The target is small ribosomal subunit protein uS19 from bacteria: MGRSIKKGPYVQPVLLKRIQEMNKAGAKKIIKTWSRSSTIFPEFVGHTIAVHDGRKHVPVYITEDMVGHRLGEFAPTRTFRGHSGSKTTAPAASGASAASSTPAAGNKG

The starting antibody Fv, numbered sequentially along each chain, is: VH: QITLKESGPTLVKPTQTLTLTCTFSGFSLSAGGSGVSWIRQPPGKALEWLALIFRSDRQENNPSLKSRLTVTKDTSKNQVVLTMTNMDPVDTATYYCARIYGSLYFDYWGQGTLVTVSS VL: DIQMTQSPSSLSTSVGDRVTITCRASQGEIIFVAWYQQKPGKAPKLLIYEADRLQSGVASRFSGSGSGTDFTFTISSLQPEDVATYFCQQYQIPPLTFGQGTKLEIK

Predicted complex (target, then binder):
Amino acid sequence: MGRSIKKGPYVQPVLLKRIQEMNKAGAKKIIKTWSRSSTIFPEFVGHTIAVHDGRKHVPVYITEDMVGHRLGEFAPTRTFRGHSGSKTTAPAASGASAASSTPAAGNKG
Amino acid sequence: QITLKESGPTLVKPTQTLTLTCTFSGFSLSAGGSGVSWIRQPPGKALEWLALIFRSDRQENNPSLKSRLTVTKDTSKNQVVLTMTNMDPVDTATYYCARIYGSLYFDYWGQGTLVTVSS
Amino acid sequence: DIQMTQSPSSLSTSVGDRVTITCRASQGEIIFVAWYQQKPGKAPKLLIYEADRLQSGVASRFSGSGSGTDFTFTISSLQPEDVATYFCQQYQIPPLTFGQGTKLEIK
């Protein structure tokens, strides 16, 4: 509501609609999505969203401090190849919210 | 580098309240998506998930124990506290705290503390 | 709630043998599974996450596979230090649940 004018954060309409329907029904189902560019809305909190990382869907449990970030931040698209002396962090999520805390295959060593 | 350690009483009488503290280092709950979970294991039995708490204060509790569990945190001390009311001998178990980082599996565990509930 | 059923409950085999442990989820289309090793008197240690991804620092003889509701954990060549109890865990939706465990011993 308080977003200035019509400029709002992007969210795939089908994804948001599914989440709203699940919240209304009280359903506990996992939601698959390829929409890495979708912004996490408050309605997402408490859901596990399986976000595609380019190879398979990885589970992201949504918490309040992720709201406003994009889903792709928590499903990095690059596989970490081990600890070759380089500290390769999960891409967009390395210092941010749950994606930096998601141990995607290359996220830690 | 990442470590967790459980502390608290090892002997509790039936009906008493158990308070356990998880003290951790090598990570903080100030990072988004970070969390700590409590898990217990009765002697010789399977692991049972109790509760988890995130940086955002979001919590999830095992519904079978929800009325007896409270989890709080003190981020300045890197501590998470489990409180469990009305203890009973069937609650005798080793209690662990463990780290969650994004997904709800546990990548680092404390050594555990055995809590015995008997008169 | 998603129940995890492990098989077998216990297993005794020889050094060098291939070990297979299975875990089945009671329901769900996309189950995320982790596998843990618990040596006697110690806390569990994460070995596998996302059904088939090896945790950093874990020996390559450990592996996982599976999809749907059926998951398999494999030790390609059993070593003496692998004597432990192994647990699967689903982490799709709370409540988080574990299999009952498989106790692995050497003959």

All structures and binding changes described here are computational predictions, not laboratory measurements.

The first mutant, VL D52->Q, replaces an aspartate in CDR-L2 that forms a salt bridge with target K56. It is predicted to weaken binding relative to the starting design, which remains the reference. The mutant cannot be placed reliably on the target, but losing the negative charge opposite the lysine is a plausible cause.

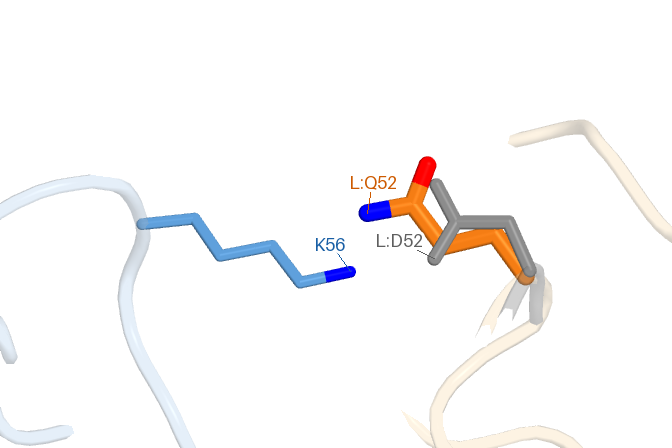
VL D52->Q beside target K56, overlaid on the reference pose, with the old side chain in gray, the new one in orange and the target in blue. In every panel, a dashed line is a polar contact in that particular model; the discussion ignores those that don't recur across predictions.

VH R58->V alters a CDR-H2 arginine that lies against target V45, Y61, T63 and E64, hydrogen bonding to Y61 and forming a salt bridge with E64. Predicted binding weakens, and no dependable pose emerges. Valine probably lacks the reach to cover this patch, and its side chain can supply neither polar interaction.

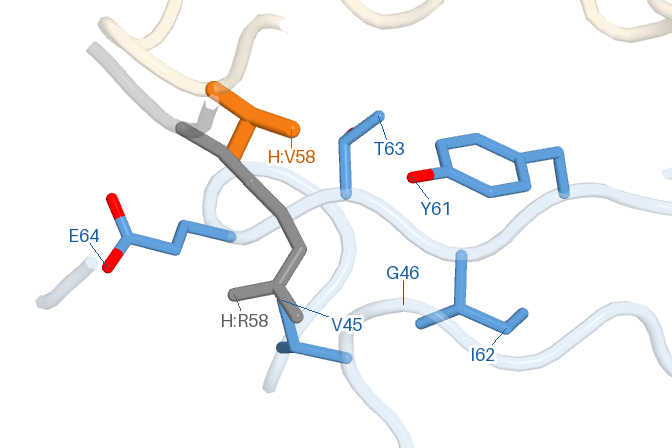
VH R58->V with target V45, G46, Y61, I62, T63 and E64.

VH R58->K/VL R53->S changes the same arginine along with one in CDR-L2, which pairs with target D53 but also rests against the like-charged target K56. The combination is predicted to weaken binding, and its placement is uncertain. Lysine keeps the charge but may not reproduce the contacts of arginine's flat guanidinium group, although the two mutations' effects cannot be separated.

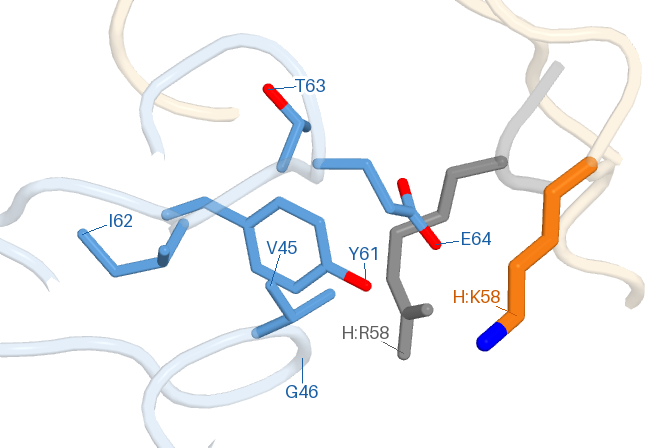
VH R58->K overlaid on the reference pose, with target V45, G46 and Y61 through E64.

VH Y101->S/VL D52->E replaces a CDR-H3 tyrosine that has no consistent target contact and lengthens the acidic partner of target K56. Predicted binding is about the same, so the reference stands. The Fv adopts a different pose, with VH S101 grazing target D65 and VL E52 grazing target F80 and G82. The result therefore does not show that glutamate preserves the original salt bridge.

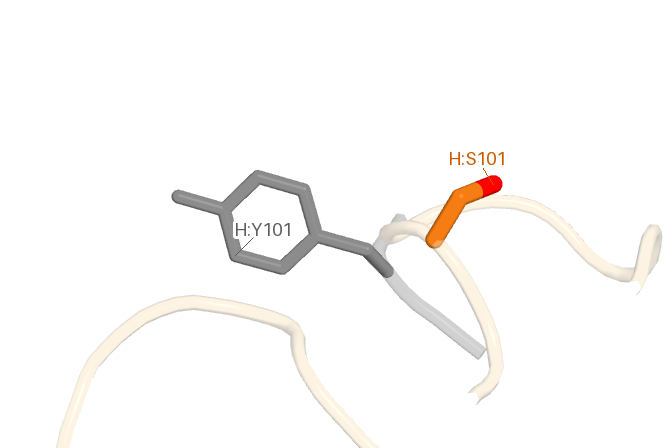
VH Y101->S, with the reference overlaid on the new pose and no target residue near enough to draw.

VL Q92->N shortens a CDR-L3 residue that contacts target I30 and makes a backbone hydrogen bond with target T48. The mutation is predicted to strengthen binding, and this mutant becomes the reference. Asparagine keeps both interactions, while the pose shifts and VL E50 loses its backbone hydrogen bond with target K56. These contacts do not explain the gain.

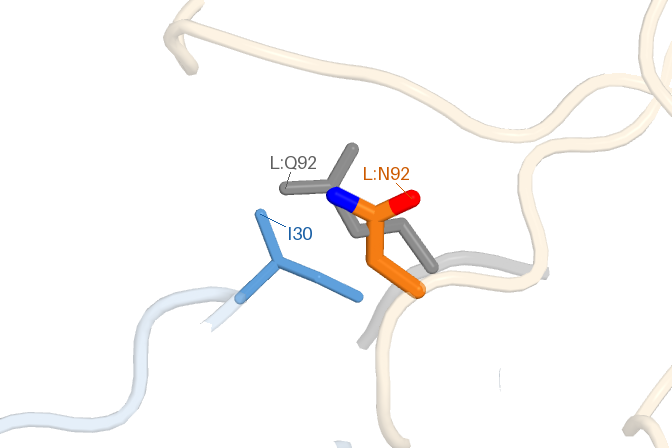
VL Q92->N beside target I30.

VL N92->D turns that amide, next to target I30 and T48, into a carboxylate of similar size. This is predicted to weaken binding greatly, and asparagine is retained. No reliable pose is available, but the similar shapes point to chemistry as the cause: a charged group may be costly to strip of water beside the hydrophobic target I30.

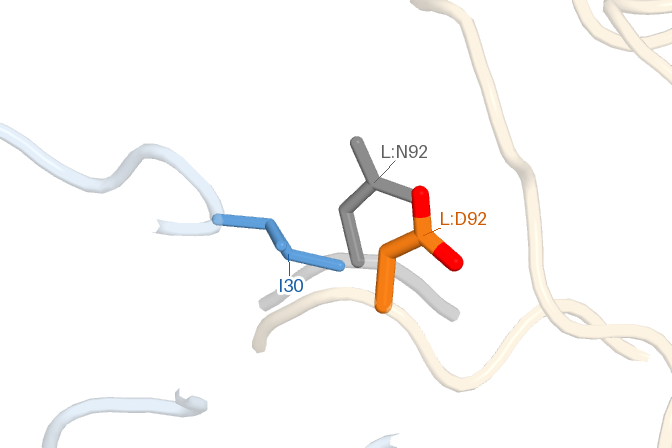
VL N92->D beside target I30.

In VH F54->L, the original CDR-H2 ring sits against target Y61 and T63. Binding is predicted to weaken. Leucine only brushes target Y61, and in the shifted pose VH R58 loses contact with target T63, as does VL I93 with target K28. The broad aromatic ring likely fills this site in a way the smaller, branched side chain cannot.

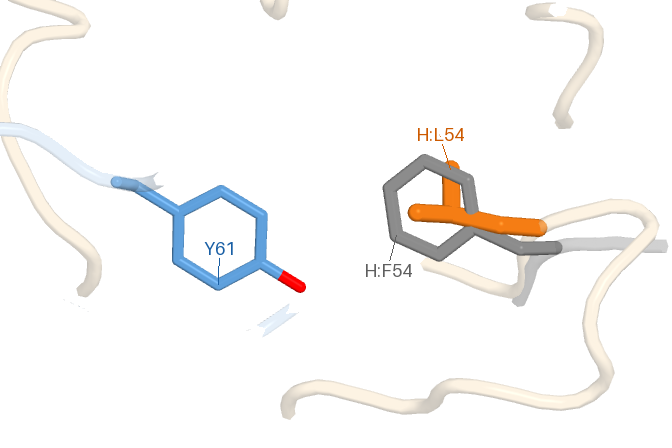
VH F54->L beside target Y61, with the reference overlaid on the new pose.

VH G32->I adds a side chain in CDR-H1, where glycine makes a main-chain hydrogen bond with target G95. It is predicted to strengthen binding greatly and joins VL N92 in the reference. Isoleucine nestles against target D65, M66, H69 and F74, and covering this partly hydrophobic patch probably accounts for the gain. As the pose shifts, VL E50 regains its bond with target K56 and contacts target V58 and P59, while VH R58 leaves target V45.

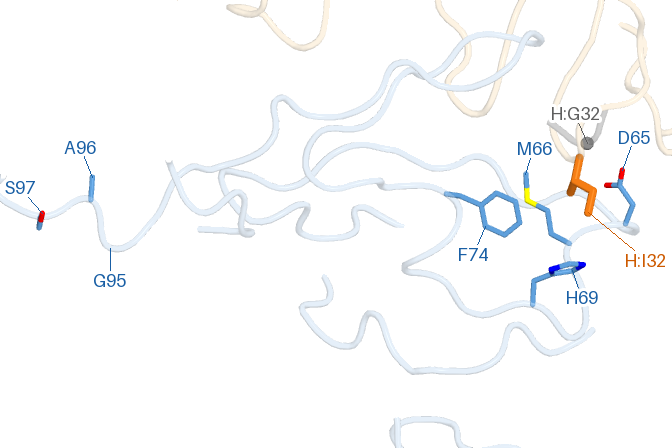
VH G32->I with target D65, M66, H69, F74 and G95 through S97.

VH G26->A/S28->T modifies the same loop, at a glycine that skims target H83 and a serine with no stable partner. Predicted binding is essentially unchanged, and neither mutation is kept. The pose shifts and VH R58 again reaches target V45, but neither new residue engages the target steadily, so the added methyl groups seem to have little to act on.

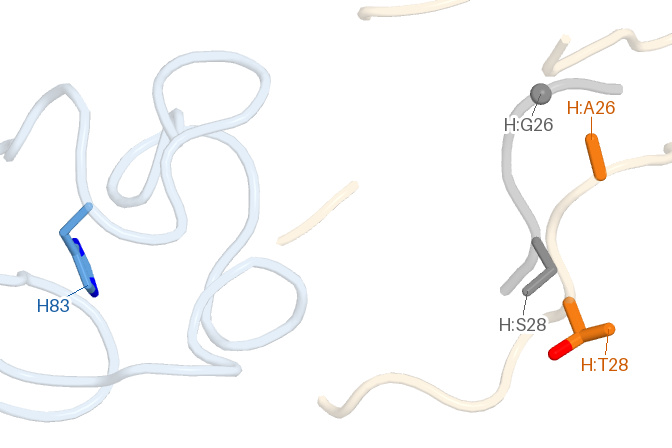
VH G26->A/S28->T with target H83.

VH I32->Y/L104->F puts aromatic rings in place of the isoleucine on target D65, M66, H69 and F74 and a CDR-H3 leucine on target Y61. Together they are predicted to weaken binding. VH Y32 hydrogen bonds to target H69 and reaches target S101 but loses M66, while VH F104 stays on target Y61. Some contacts form elsewhere, but VH S103 loses its hydrogen bond to the target P59 backbone and VL P94 leaves target Y61. The extra bulk may fit less well, though neither mutation can be singled out.

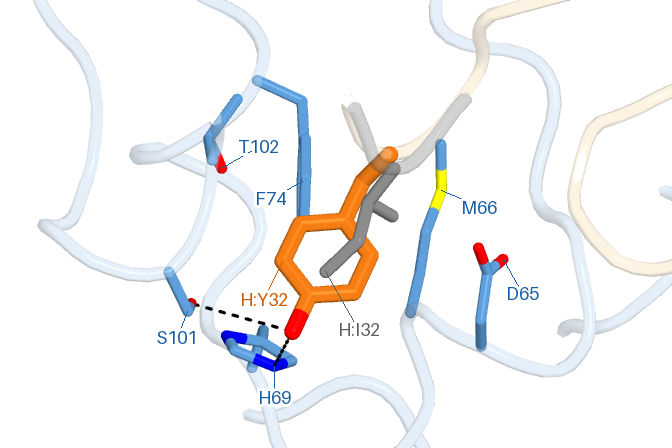
VH I32->Y with target D65, M66, H69, F74, S101 and T102, the reference overlaid on the new pose.

VH G102->T/Y105->V changes a CDR-H3 glycine whose backbone bonds to that of target Y61, and a tyrosine without a persistent contact. The pair is predicted to strengthen binding and is carried into the reference. VH T102 keeps the backbone bond and adds contact with target M66, while VH V105 meets target A96. Among other adjustments, VH S103 trades its hydrogen bond with target P59 for packing. Added nonpolar contact is a likely reason for the gain, but either mutation or both could be responsible.

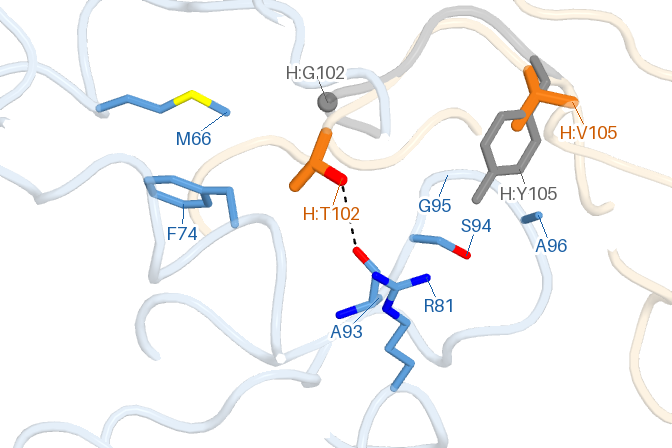
VH G102->T/Y105->V with target M66, F74, R81 and A93 through A96.

VH F27->V shrinks a CDR-H1 residue that makes no lasting contact with the target. Predicted binding weakens sharply, and phenylalanine stays. Valine has no steady contact either, yet the Fv takes a different pose. Direct contacts offer no explanation; the ring may instead support the loop that presents VH I32.

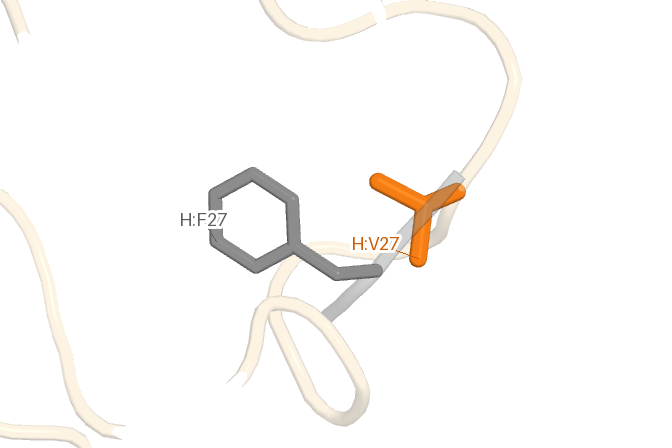
VH F27->V, with the reference overlaid on the new pose and no target residue within drawing range.

VH Y101->K places a positive charge where tyrosine now lightly touches target T102 and P103. It is predicted to leave binding much as it is and is not adopted. Lysine lies against target A96. VH G33 gains a backbone hydrogen bond with target D65 and VH T102 reaches target F74, but VH R58 loses its packing against target Y61 and VL R53 nears the like-charged target R78. These changes may cancel out.

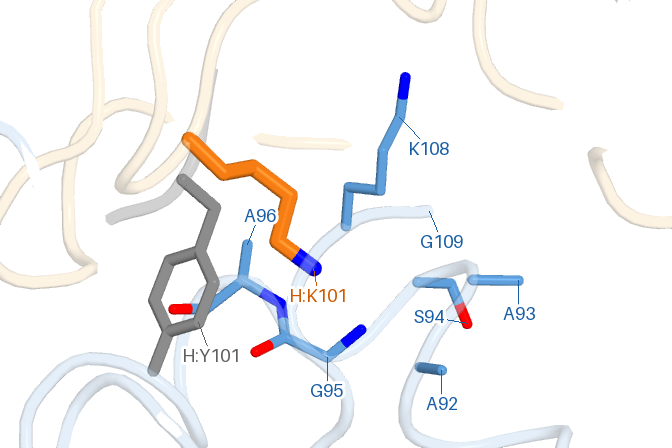
VH Y101->K with target A92 through A96, K108 and G109.

VL R53->D reverses the charge of a residue that pairs with target D53 but sits close to the positive target R55, K56 and R81. No clear change in binding is predicted, so the reference keeps arginine. The aspartate forms salt bridges with target R55 and K56 in a shifted pose. This surface offers partners for either charge, and one arrangement appears to substitute for the other.

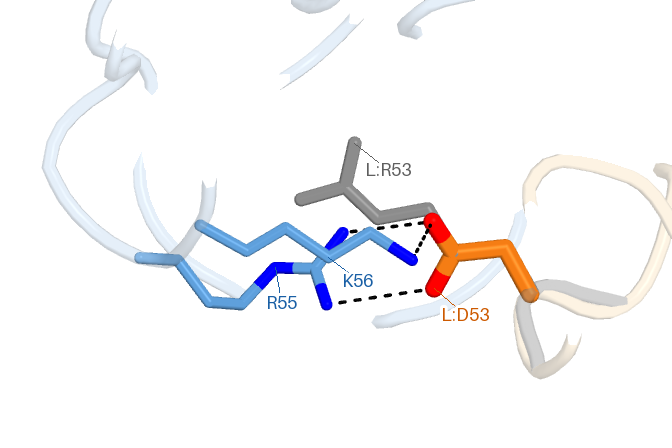
VL R53->D with target R55 and K56, the reference overlaid on the new pose.

VH S28->D introduces an acid at a CDR-H1 serine that has no regular target partner. Predicted binding holds level, and the reference is unchanged. Aspartate makes only glancing contact with target T89, consistent with a peripheral position where a charge can remain in water.

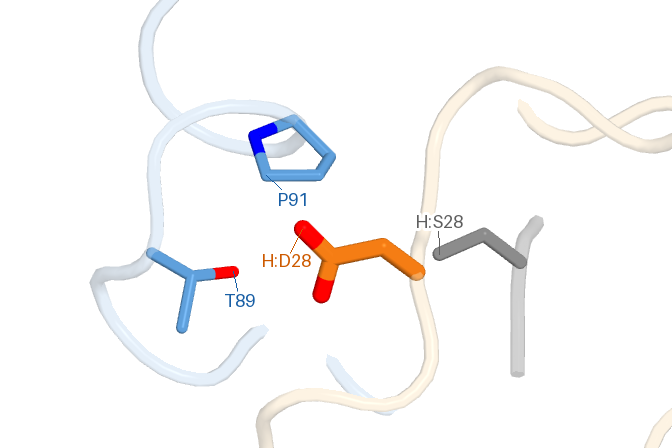
VH S28->D with target T89 and P91.

VH I32->L moves the branch point of the side chain resting on target D65, M66, H69 and F74. The predicted effect on binding is neutral, and isoleucine is retained. Leucine covers the same residues, although VH T102 loses contact with target M66. The patch seems to accept either aliphatic shape at this size.

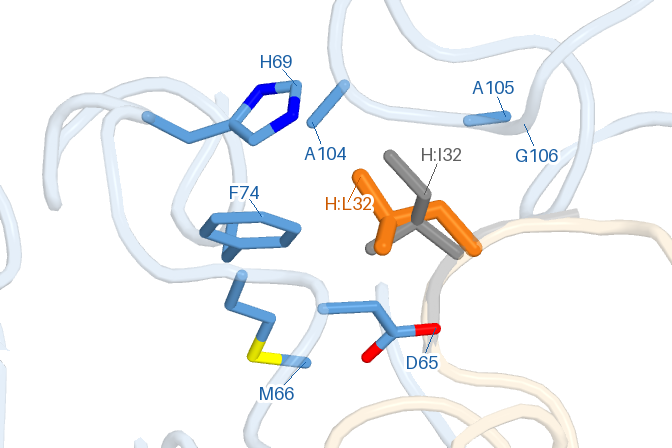
VH I32->L with target D65, M66, H69, F74 and A104 through G106.

VH S103->T adds a methyl group to the CDR-H3 serine that lies against target P59. It is predicted neither to strengthen nor to weaken binding appreciably, and is not kept. Threonine touches the same proline and finds no new partner, which probably explains the similar result.

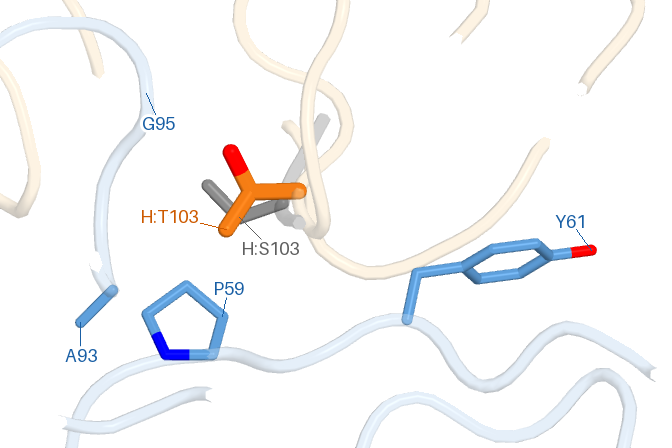
VH S103->T with target P59, Y61, A93 and G95.

VH S56->N replaces a CDR-H2 serine that hydrogen bonds to target E64 and contacts target D65. Predicted binding is comparable, leaving the reference in place. Asparagine preserves both interactions, suggesting that either small hydrogen-bond donor serves, even though VH R58 and VH T102 slip off target V45 and M66, respectively.

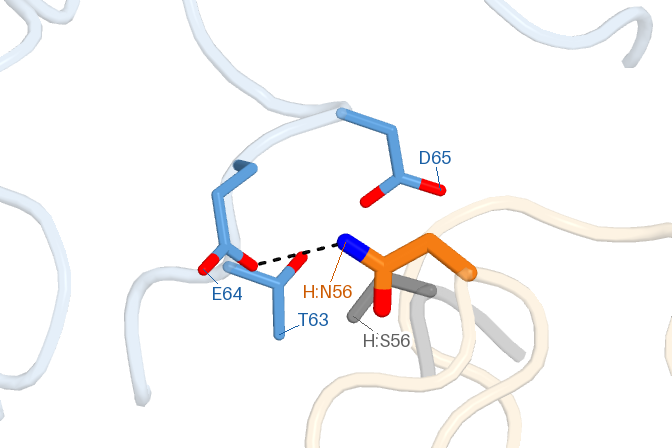
VH S56->N with target T63, E64 and D65.

The best design of the series carries VH G32->I/G102->T/Y105->V and VL Q92->N. Its interface is modelled with confidence, and it is predicted to bind far more strongly than the starting Fv. Its sequence is: VH: QITLKESGPTLVKPTQTLTLTCTFSGFSLSAIGSGVSWIRQPPGKALEWLALIFRSDRQENNPSLKSRLTVTKDTSKNQVVLTMTNMDPVDTATYYCARIYTSLVFDYWGQGTLVTVSS VL: DIQMTQSPSSLSTSVGDRVTITCRASQGEIIFVAWYQQKPGKAPKLLIYEADRLQSGVASRFSGSGSGTDFTFTISSLQPEDVATYFCQQYNIPPLTFGQGTKLEIK

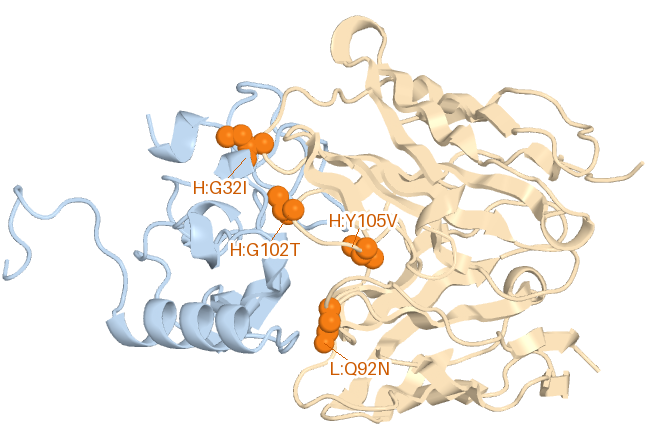
The final complex, with the target in pale blue, the binder in pale orange and side chains that differ from the start as orange spheres.

Overall, the predictions favor a binder that covers the target strand around P59 and Y61 and the neighbouring patch at M66 and F74. That patch suits isoleucine or leucine at VH 32, and VH T102 and V105 are favored as a pair. In CDR-H2, the preference is for an aromatic ring at VH 54 against target Y61, arginine at VH 58 spanning target Y61 and E64, and a small hydrogen-bond donor at VH 56. On the light chain, the predictions favor asparagine at VL 92 beside target I30 and an acidic residue at VL 52, where aspartate pairs with target K56. VH 28, 101 and 103 tolerate the substitutions tried, and VL 53 accepts either charge.

The predictions argue most strongly against aspartate at VL 92 and against reducing VH F27 to valine, despite that residue's lack of steady target contact. They also disfavor leaving glycine at VH 32, trimming VH F54 or R58, neutralizing VL D52, and placing aromatic rings at VH 32 and 104 together.